Engineer: A lone tryptophan sits near one end of the helical site on our target, a MobC family plasmid mobilization relaxosome protein from Gordonia.

Target: MSAKSSIIHVRVKDDERAAVDEIRDFYSAKDASAAIRHAIKLTHRYVKKQRAKGEVGNPVREEPRSRPVRSESARWASLLTQSTASINRVGNNANQIARRVNSGEVVELQEFVAELRELVAQIQAGVHEHLQS

Starting minibinder: MSREDRERRRERRLIIYFALFVFLFEIVLSFVAYMIKAFPDNPDARKILEKLYEDFEKDKDELIEEYREARRR

Structure prediction before any mutation:
């Protein structure tokens, strides 16, 4: 009951597949499965040696997934979120400028104008990209 | 779900999101109009802000027309 055959399903990225092929070629393994089994054997041997020395392996860092393919809705929602945040910043700046002008301070508008032009350009670029896809 | 159903749902989402972006454009125009009122005795600032308002209103109208053209296809 202790030993039985099983299958482990692993999805691999393109670079991981290339690594398996390189391992297969290096060891002259007949196929990818043989290369993987050989890699498991070597890694397990290394782990046993390290454990005998009292070592603990570094935690497996979760690999970043391939960037998720964003749906069209997610792209629009992201653009809306970014644009809303920009509008809130601009609104706060406009209020600050108005208070300074009302107190008699001389205020230059160049940064405010630049921020507004950037916001509009962001909206235009996002919408143009979306309409063309 | 059929391909036709997916296309119809996508089209509705496009309409909704585009309407929201036009609304954001209107908020930007409102900020510029608010700033024009904040500078009642500064004709140079007023001229700058009025030109900006006109430029953005034109940009909004062009974006709306581009959307209508994309829909007519």
């Amino acid at each position: 009951m202790s030993a039985k055959s099983s299958i482990i399903h692993v999805r691999v990225k393109d670079d991981e597949r290339a690594a398996v092929d390189e391992i297969r070629d290096f060891y002259s393994a007949k196929d990818a499965s043989a290369a993987i089994r050989h890699a498991i054997k070597l890694t397990h041997r290394y782990v046993k040696k390290q454990r005998a020395k009292g070592e603990v392996g570094n935690p497996v860092r979760e690999e970043p997934r391939s960037r998720p393919v964003r749906s069209e809705s997610a792209r629009w929602a992201s653009l809306l979120t970014q644009s809303t945040a920009s509008i809130n910043r601009v609104g706060n700046n406009a209020n600050q400028i108005a208070r300074r002008v009302n107190s008699g301070e001389v205020v230059e508008l160049q940064e405010f104008v630049a921020e507004l032009r950037e916001l509009v350009a962001q909206i235009q670029a996002g919408v143009h990209e979306h309409l063309q896809s | 779900m059929s391909r036709e159903d997916r296309e119809r749902r996508r089209e509705r989402r496009l309409i909704i999101y585009f309407a929201l972006f036009v609304f954001l454009f209107e908020i930007v125009l409102s900020f510029v109009a608010y700033m024009i009122k904040a500078f009642p005795d500064n004709p140079d600032a007023r001229k700058i802000l009025e030109k900006l308002y006109e430029d953005f209103e034109k940009d909004k109208d062009e974006l709306i027309e581009e959307y209508r053209e994309a829909r007519r296809r």

Analyst: That is W76, and beyond it runs a largely hydrophobic surface that the binder's two helices cover. Every structure and outcome here is computed, with no experiment behind it.

Engineer: Each step alters the incumbent, the best binder so far. F56T would impair recognition of the target. True?

Analyst: Not true; predicted recognition holds steady, and the incumbent stays. On helix 2, the ring lies against target L116, R117 and V120. Threonine instead hydrogen-bonds to R117, while binder V28 reaches target L116, which may compensate.

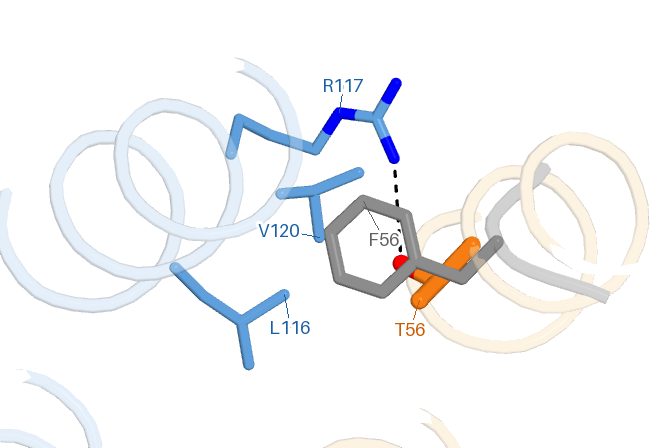
F56T by target L116, R117 and V120, with the old side chain gray, the new orange and target residues blue. Here and below, any dashes link polar atoms that lie close in one sampled model; some don't hold up in repeat predictions, and the text doesn't count them.

Engineer: Any binding benefit from V28W, F39Y and E66S?

Analyst: None. They are a large predicted liability. The original residues meet target L119, the I97/V101/L109 patch and H128, respectively. The variant cannot be placed reliably, so crowding by tryptophan is only a guess.

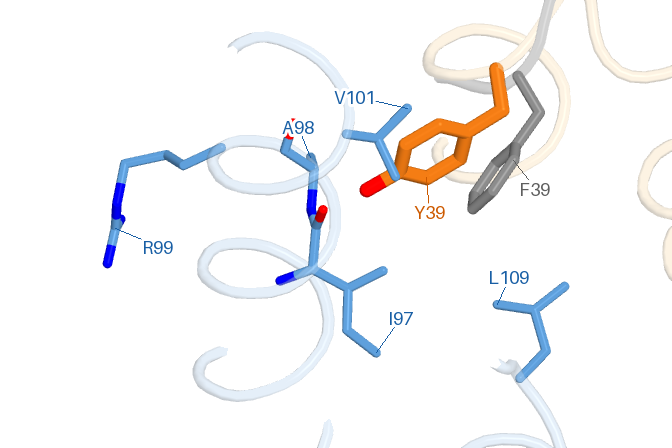
F39Y, overlaid on the earlier pose, by target I97, V101 and L109.

Engineer: Do L24F, F39L and E66D make the association less stable?

Analyst: Yes, modelled association weakens. F24 adds target S83 and I123 to its neighbours, and D66 keeps the hydrogen bond to target H128. In the binder's loop, however, L39 gives up target I97 and L109, a possible cause.

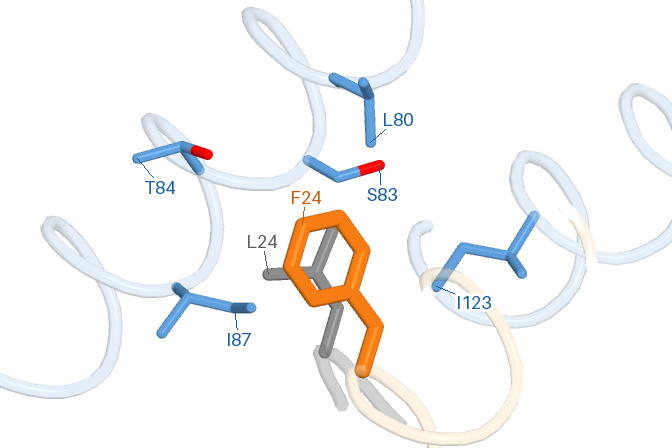
L24F among target L80, S83, I87 and I123.

Engineer: F31I, M35F and L52V would impair recognition. True?

Analyst: True, predicted recognition suffers. F31 rests on target I87, V90 and G91, whereas isoleucine only grazes I87 and F112. F35 keeps methionine's partners, and V52 loses target L116 and R117. Thinner packing may be responsible.

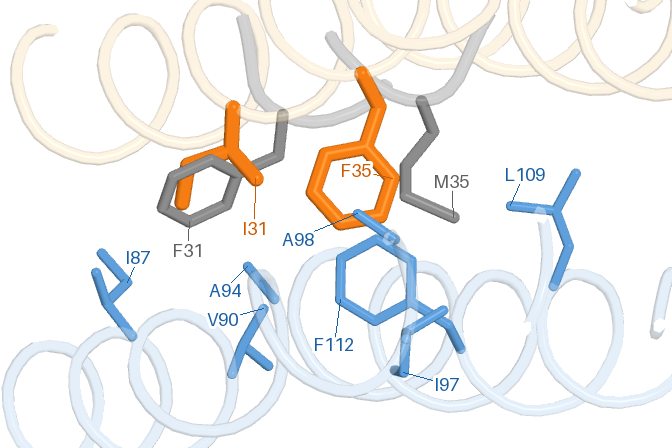
M35F and F31I by target I87, V90, A94, I97 and F112.

Engineer: Any benefit from F18L, V28I and M35V?

Analyst: None; predicted binding falls sharply. These helix 1 positions originally cover target V127, L119 and the A94/I97/F112 patch. With no dependable pose for the variant, contacts cannot identify a culprit.

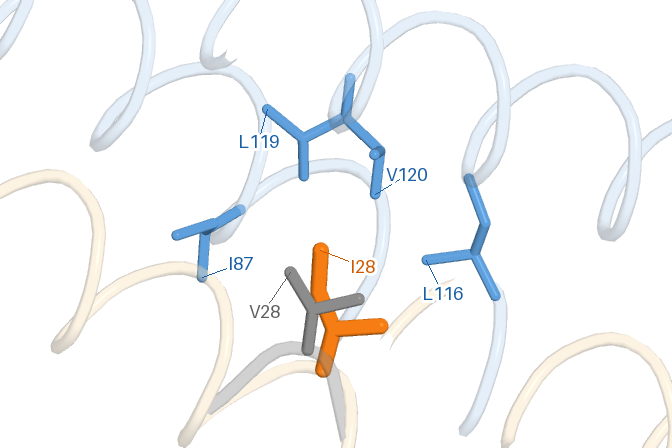
V28I, overlaid on the earlier pose, by target I87, L116 and L119.

Engineer: Do Y17F, F21Y and A38V destabilize the association?

Analyst: No, it is predicted to become more stable, and this is the new incumbent. F17 keeps target W76 and adds H130. Y21 leaves target W76, L79 and L80, lying along I123, G126 and V127. V38 extends from target A98 to V101, plausibly filling hydrophobic space that alanine leaves open. No single swap can take the credit.

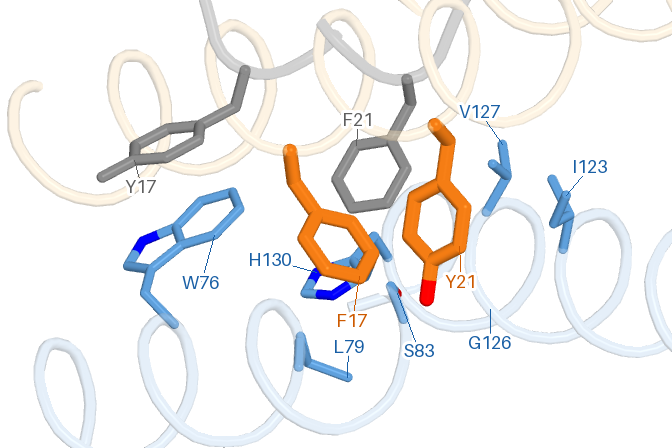
F21Y and Y17F by target W76, I123, V127 and H130.

Engineer: M35P would impair recognition. True?

Analyst: True, and severely in the prediction. Methionine reaches target A94, I97 and F112; proline retains only F112. Proline also lacks a backbone amide hydrogen, so it probably disturbs helix 1.

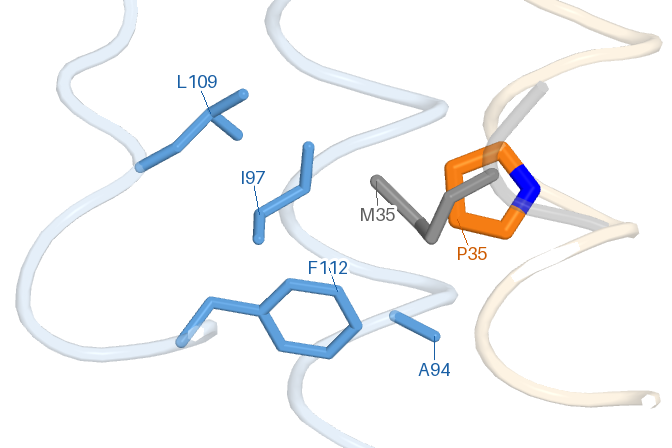
M35P by target A94, I97 and F112.

Engineer: Any benefit from F17H?

Analyst: No predicted benefit, no harm, so F17 stays. Histidine loses target H130 but still leans on W76 and adds a hydrogen bond to it. Either ring seems to suit that tryptophan.

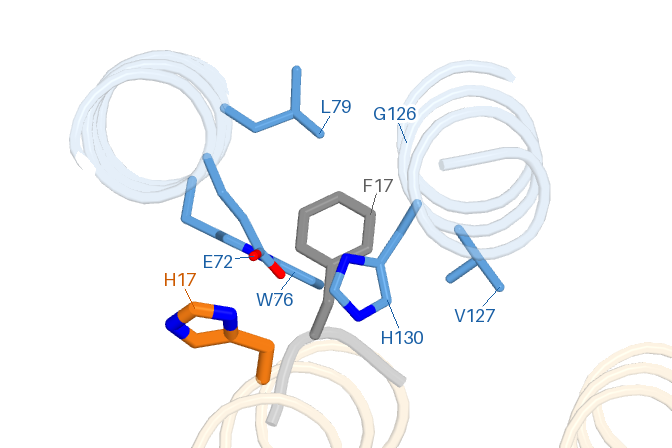
F17H by target W76 and H130.

Engineer: Do I16F, Y34F and L52V make the association less stable?

Analyst: Yes, computed stability drops. Binder position 16 has no lasting target contact either way. F34 keeps target A98 but loses A94, and V52 keeps target V113 but loses R117. Their effects are not separated here.

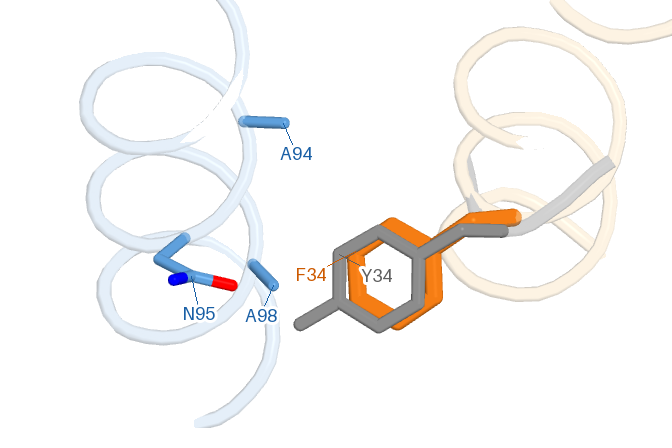
Y34F by target A94, N95 and A98.

Engineer: F17Y, V38E and F39I would impair recognition. True?

Analyst: True, recognition is expected to decline. Y17 adds target E72, but E38 merely brushes target A98 and N102, and I39 loses target I97 and L109. A charge and a smaller loop residue probably suit that nonpolar patch poorly.

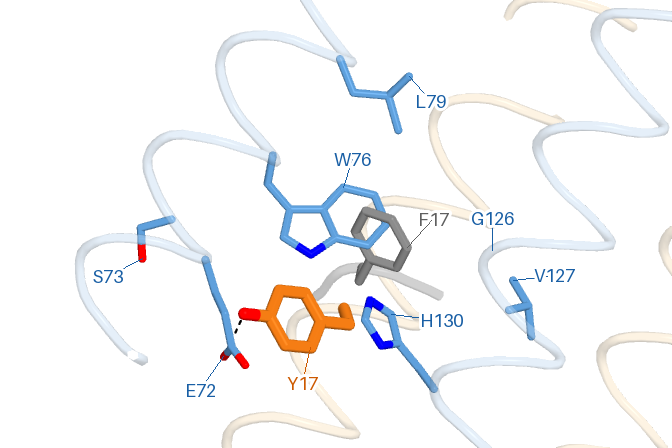
F17Y by target E72, W76 and H130.

Engineer: Any benefit from D59N?

Analyst: None. It is a major predicted liability. Asparagine actually sits more snugly against target V120 and Q124 than aspartate does, so the contacts don't explain it. The lost negative charge may matter.

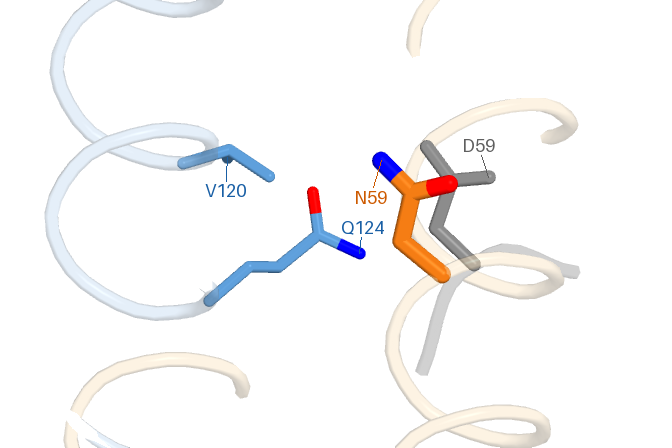
D59N by target V120 and Q124.

Engineer: Do R9Y, F31L and A45I loosen the association?

Analyst: No, modelled stability is about the same, and the incumbent stands. Binder position 9 stays off the interface. L31 only skims target V90 and G91, losing I87, while I45 lightly meets target V107 as well as L109. The ring at binder position 31 appears dispensable in this combination.

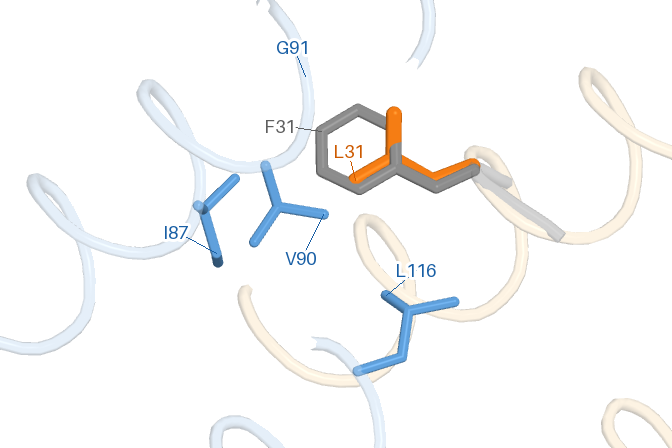
F31L by target I87, V90 and G91.

Engineer: F18Y, Y34W and E66G would impair recognition. True?

Analyst: True, the predicted damage is large. In the incumbent, F18 meets target V127, Y34 covers target A94 and A98, and E66 hydrogen-bonds to target H128. The variant's placement is too uncertain to tell whether added bulk or glycine's flexibility is to blame.

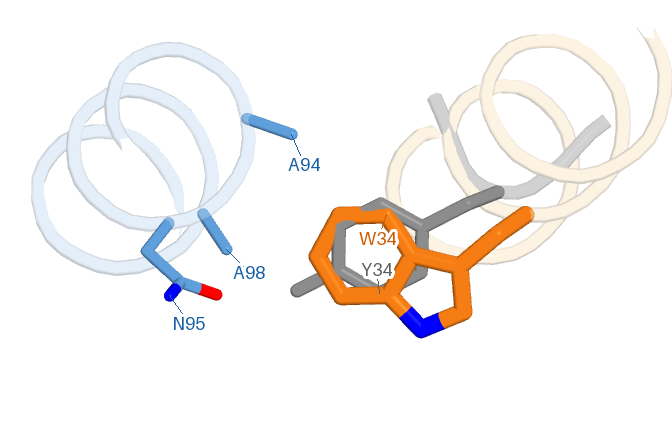
Y34W, overlaid on the earlier pose, by target A94, N95 and A98.

Engineer: Any benefit from L24Q?

Analyst: Yes, a large predicted benefit, and it joins the incumbent. Leucine rests against target I87. Glutamine keeps that contact, reaches I123 and hydrogen-bonds to target S83 and T84. Its amide likely satisfies hydroxyls within this otherwise greasy surface, which leucine cannot do. Binder Y21 also gains a hydrogen bond to the backbone of target L80.

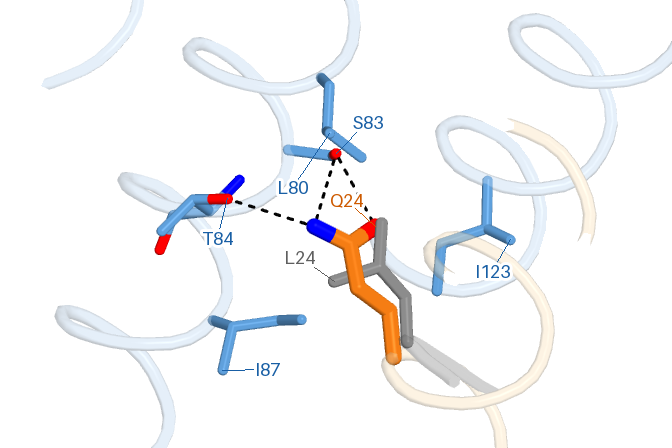
L24Q by target S83, T84, I87 and I123.

Engineer: Do R13Y, A45L and L49R make the association less stable?

Analyst: Yes, far less stable in the prediction. R13 hydrogen-bonds to target S73, while L49 and, faintly, A45 touch target L109. Arginine may be unwelcome beside that leucine, but no trustworthy pose emerges to show it.

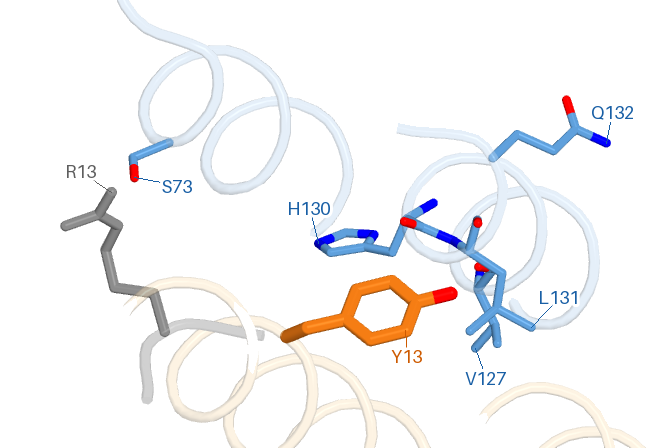
R13Y, overlaid on the earlier pose, by target S73, H130 and L131.

Engineer: L14R, F18L and F25M would impair recognition. True?

Analyst: Not true; predicted recognition improves, and all three carry forward. R14 keeps target H130, and L18 has a lighter hold on target V127. Flexible M25 spans target V120 and I123, where the ring meets only V120. Binder D55 also regains its salt bridge to target R117. The gain belongs to the set.

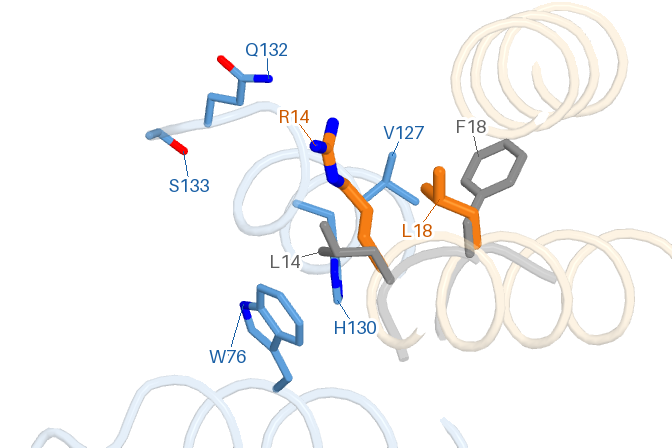
L14R and F18L by target W76, V127 and H130.

Engineer: Any benefit from L52V alone?

Analyst: No benefit and no harm are predicted, so L52 stays. Valine holds target V113 and loses R117. This suggests that its companion swaps drive the declines in the earlier steps containing it, though the backgrounds differ.

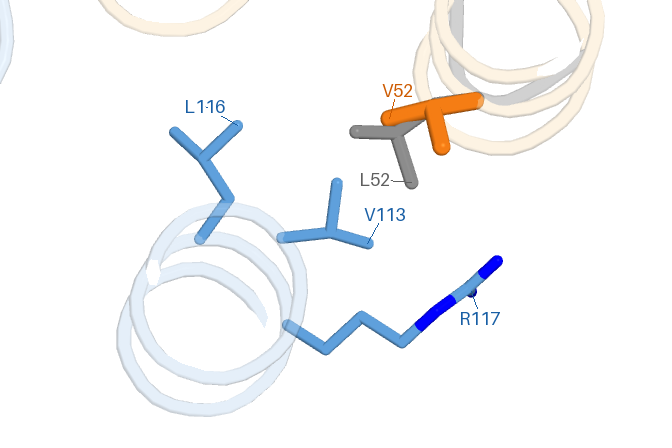
L52V by target V113, L116 and R117.

Engineer: Which design comes out best overall?

Analyst: The one carrying L14R, Y17F, F18L, F21Y, L24Q, F25M and A38V. It is predicted to bind far better than the start, with a confidently modelled interface.

Final sequence: MSREDRERRRERRRIIFLALYVFQMEIVLSFVAYMIKVFPDNPDARKILEKLYEDFEKDKDELIEEYREARRR

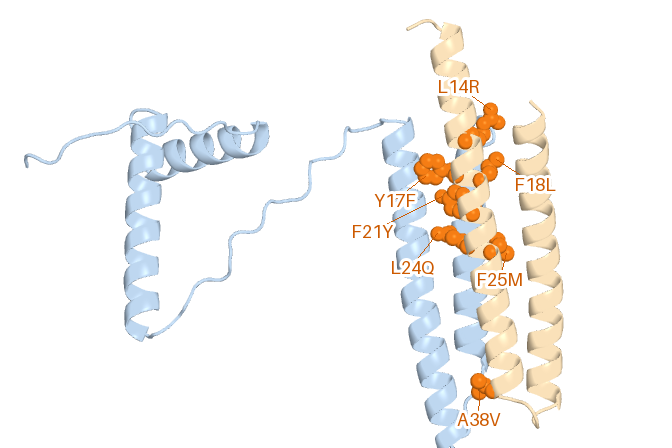
The final complex, with the target pale blue, the binder pale orange and side chains that differ from the start as orange spheres.

Engineer: What does this target want from a binder?

Analyst: The predictions favor a long hydrophobic face with a well-placed polar residue, binder Q24, bonding to target S83 and T84. That is the clearest single gain. Nearby, they favor a ring at binder position 17 against target W76, with Y21 and M25 along target I123. Toward the binder's loop, M35, V38 and F39 supply nonpolar cover for target A94, I97, A98, V101 and L109. On helix 2, aspartate is preferred to asparagine at 59, while 52 and 56 tolerate smaller side chains.

The predictions argue against proline at binder position 35. Less certainly, because those swaps come in groups, they also discourage extra bulk at 28, charges at 38 or 49, and replacing Y34 or F39.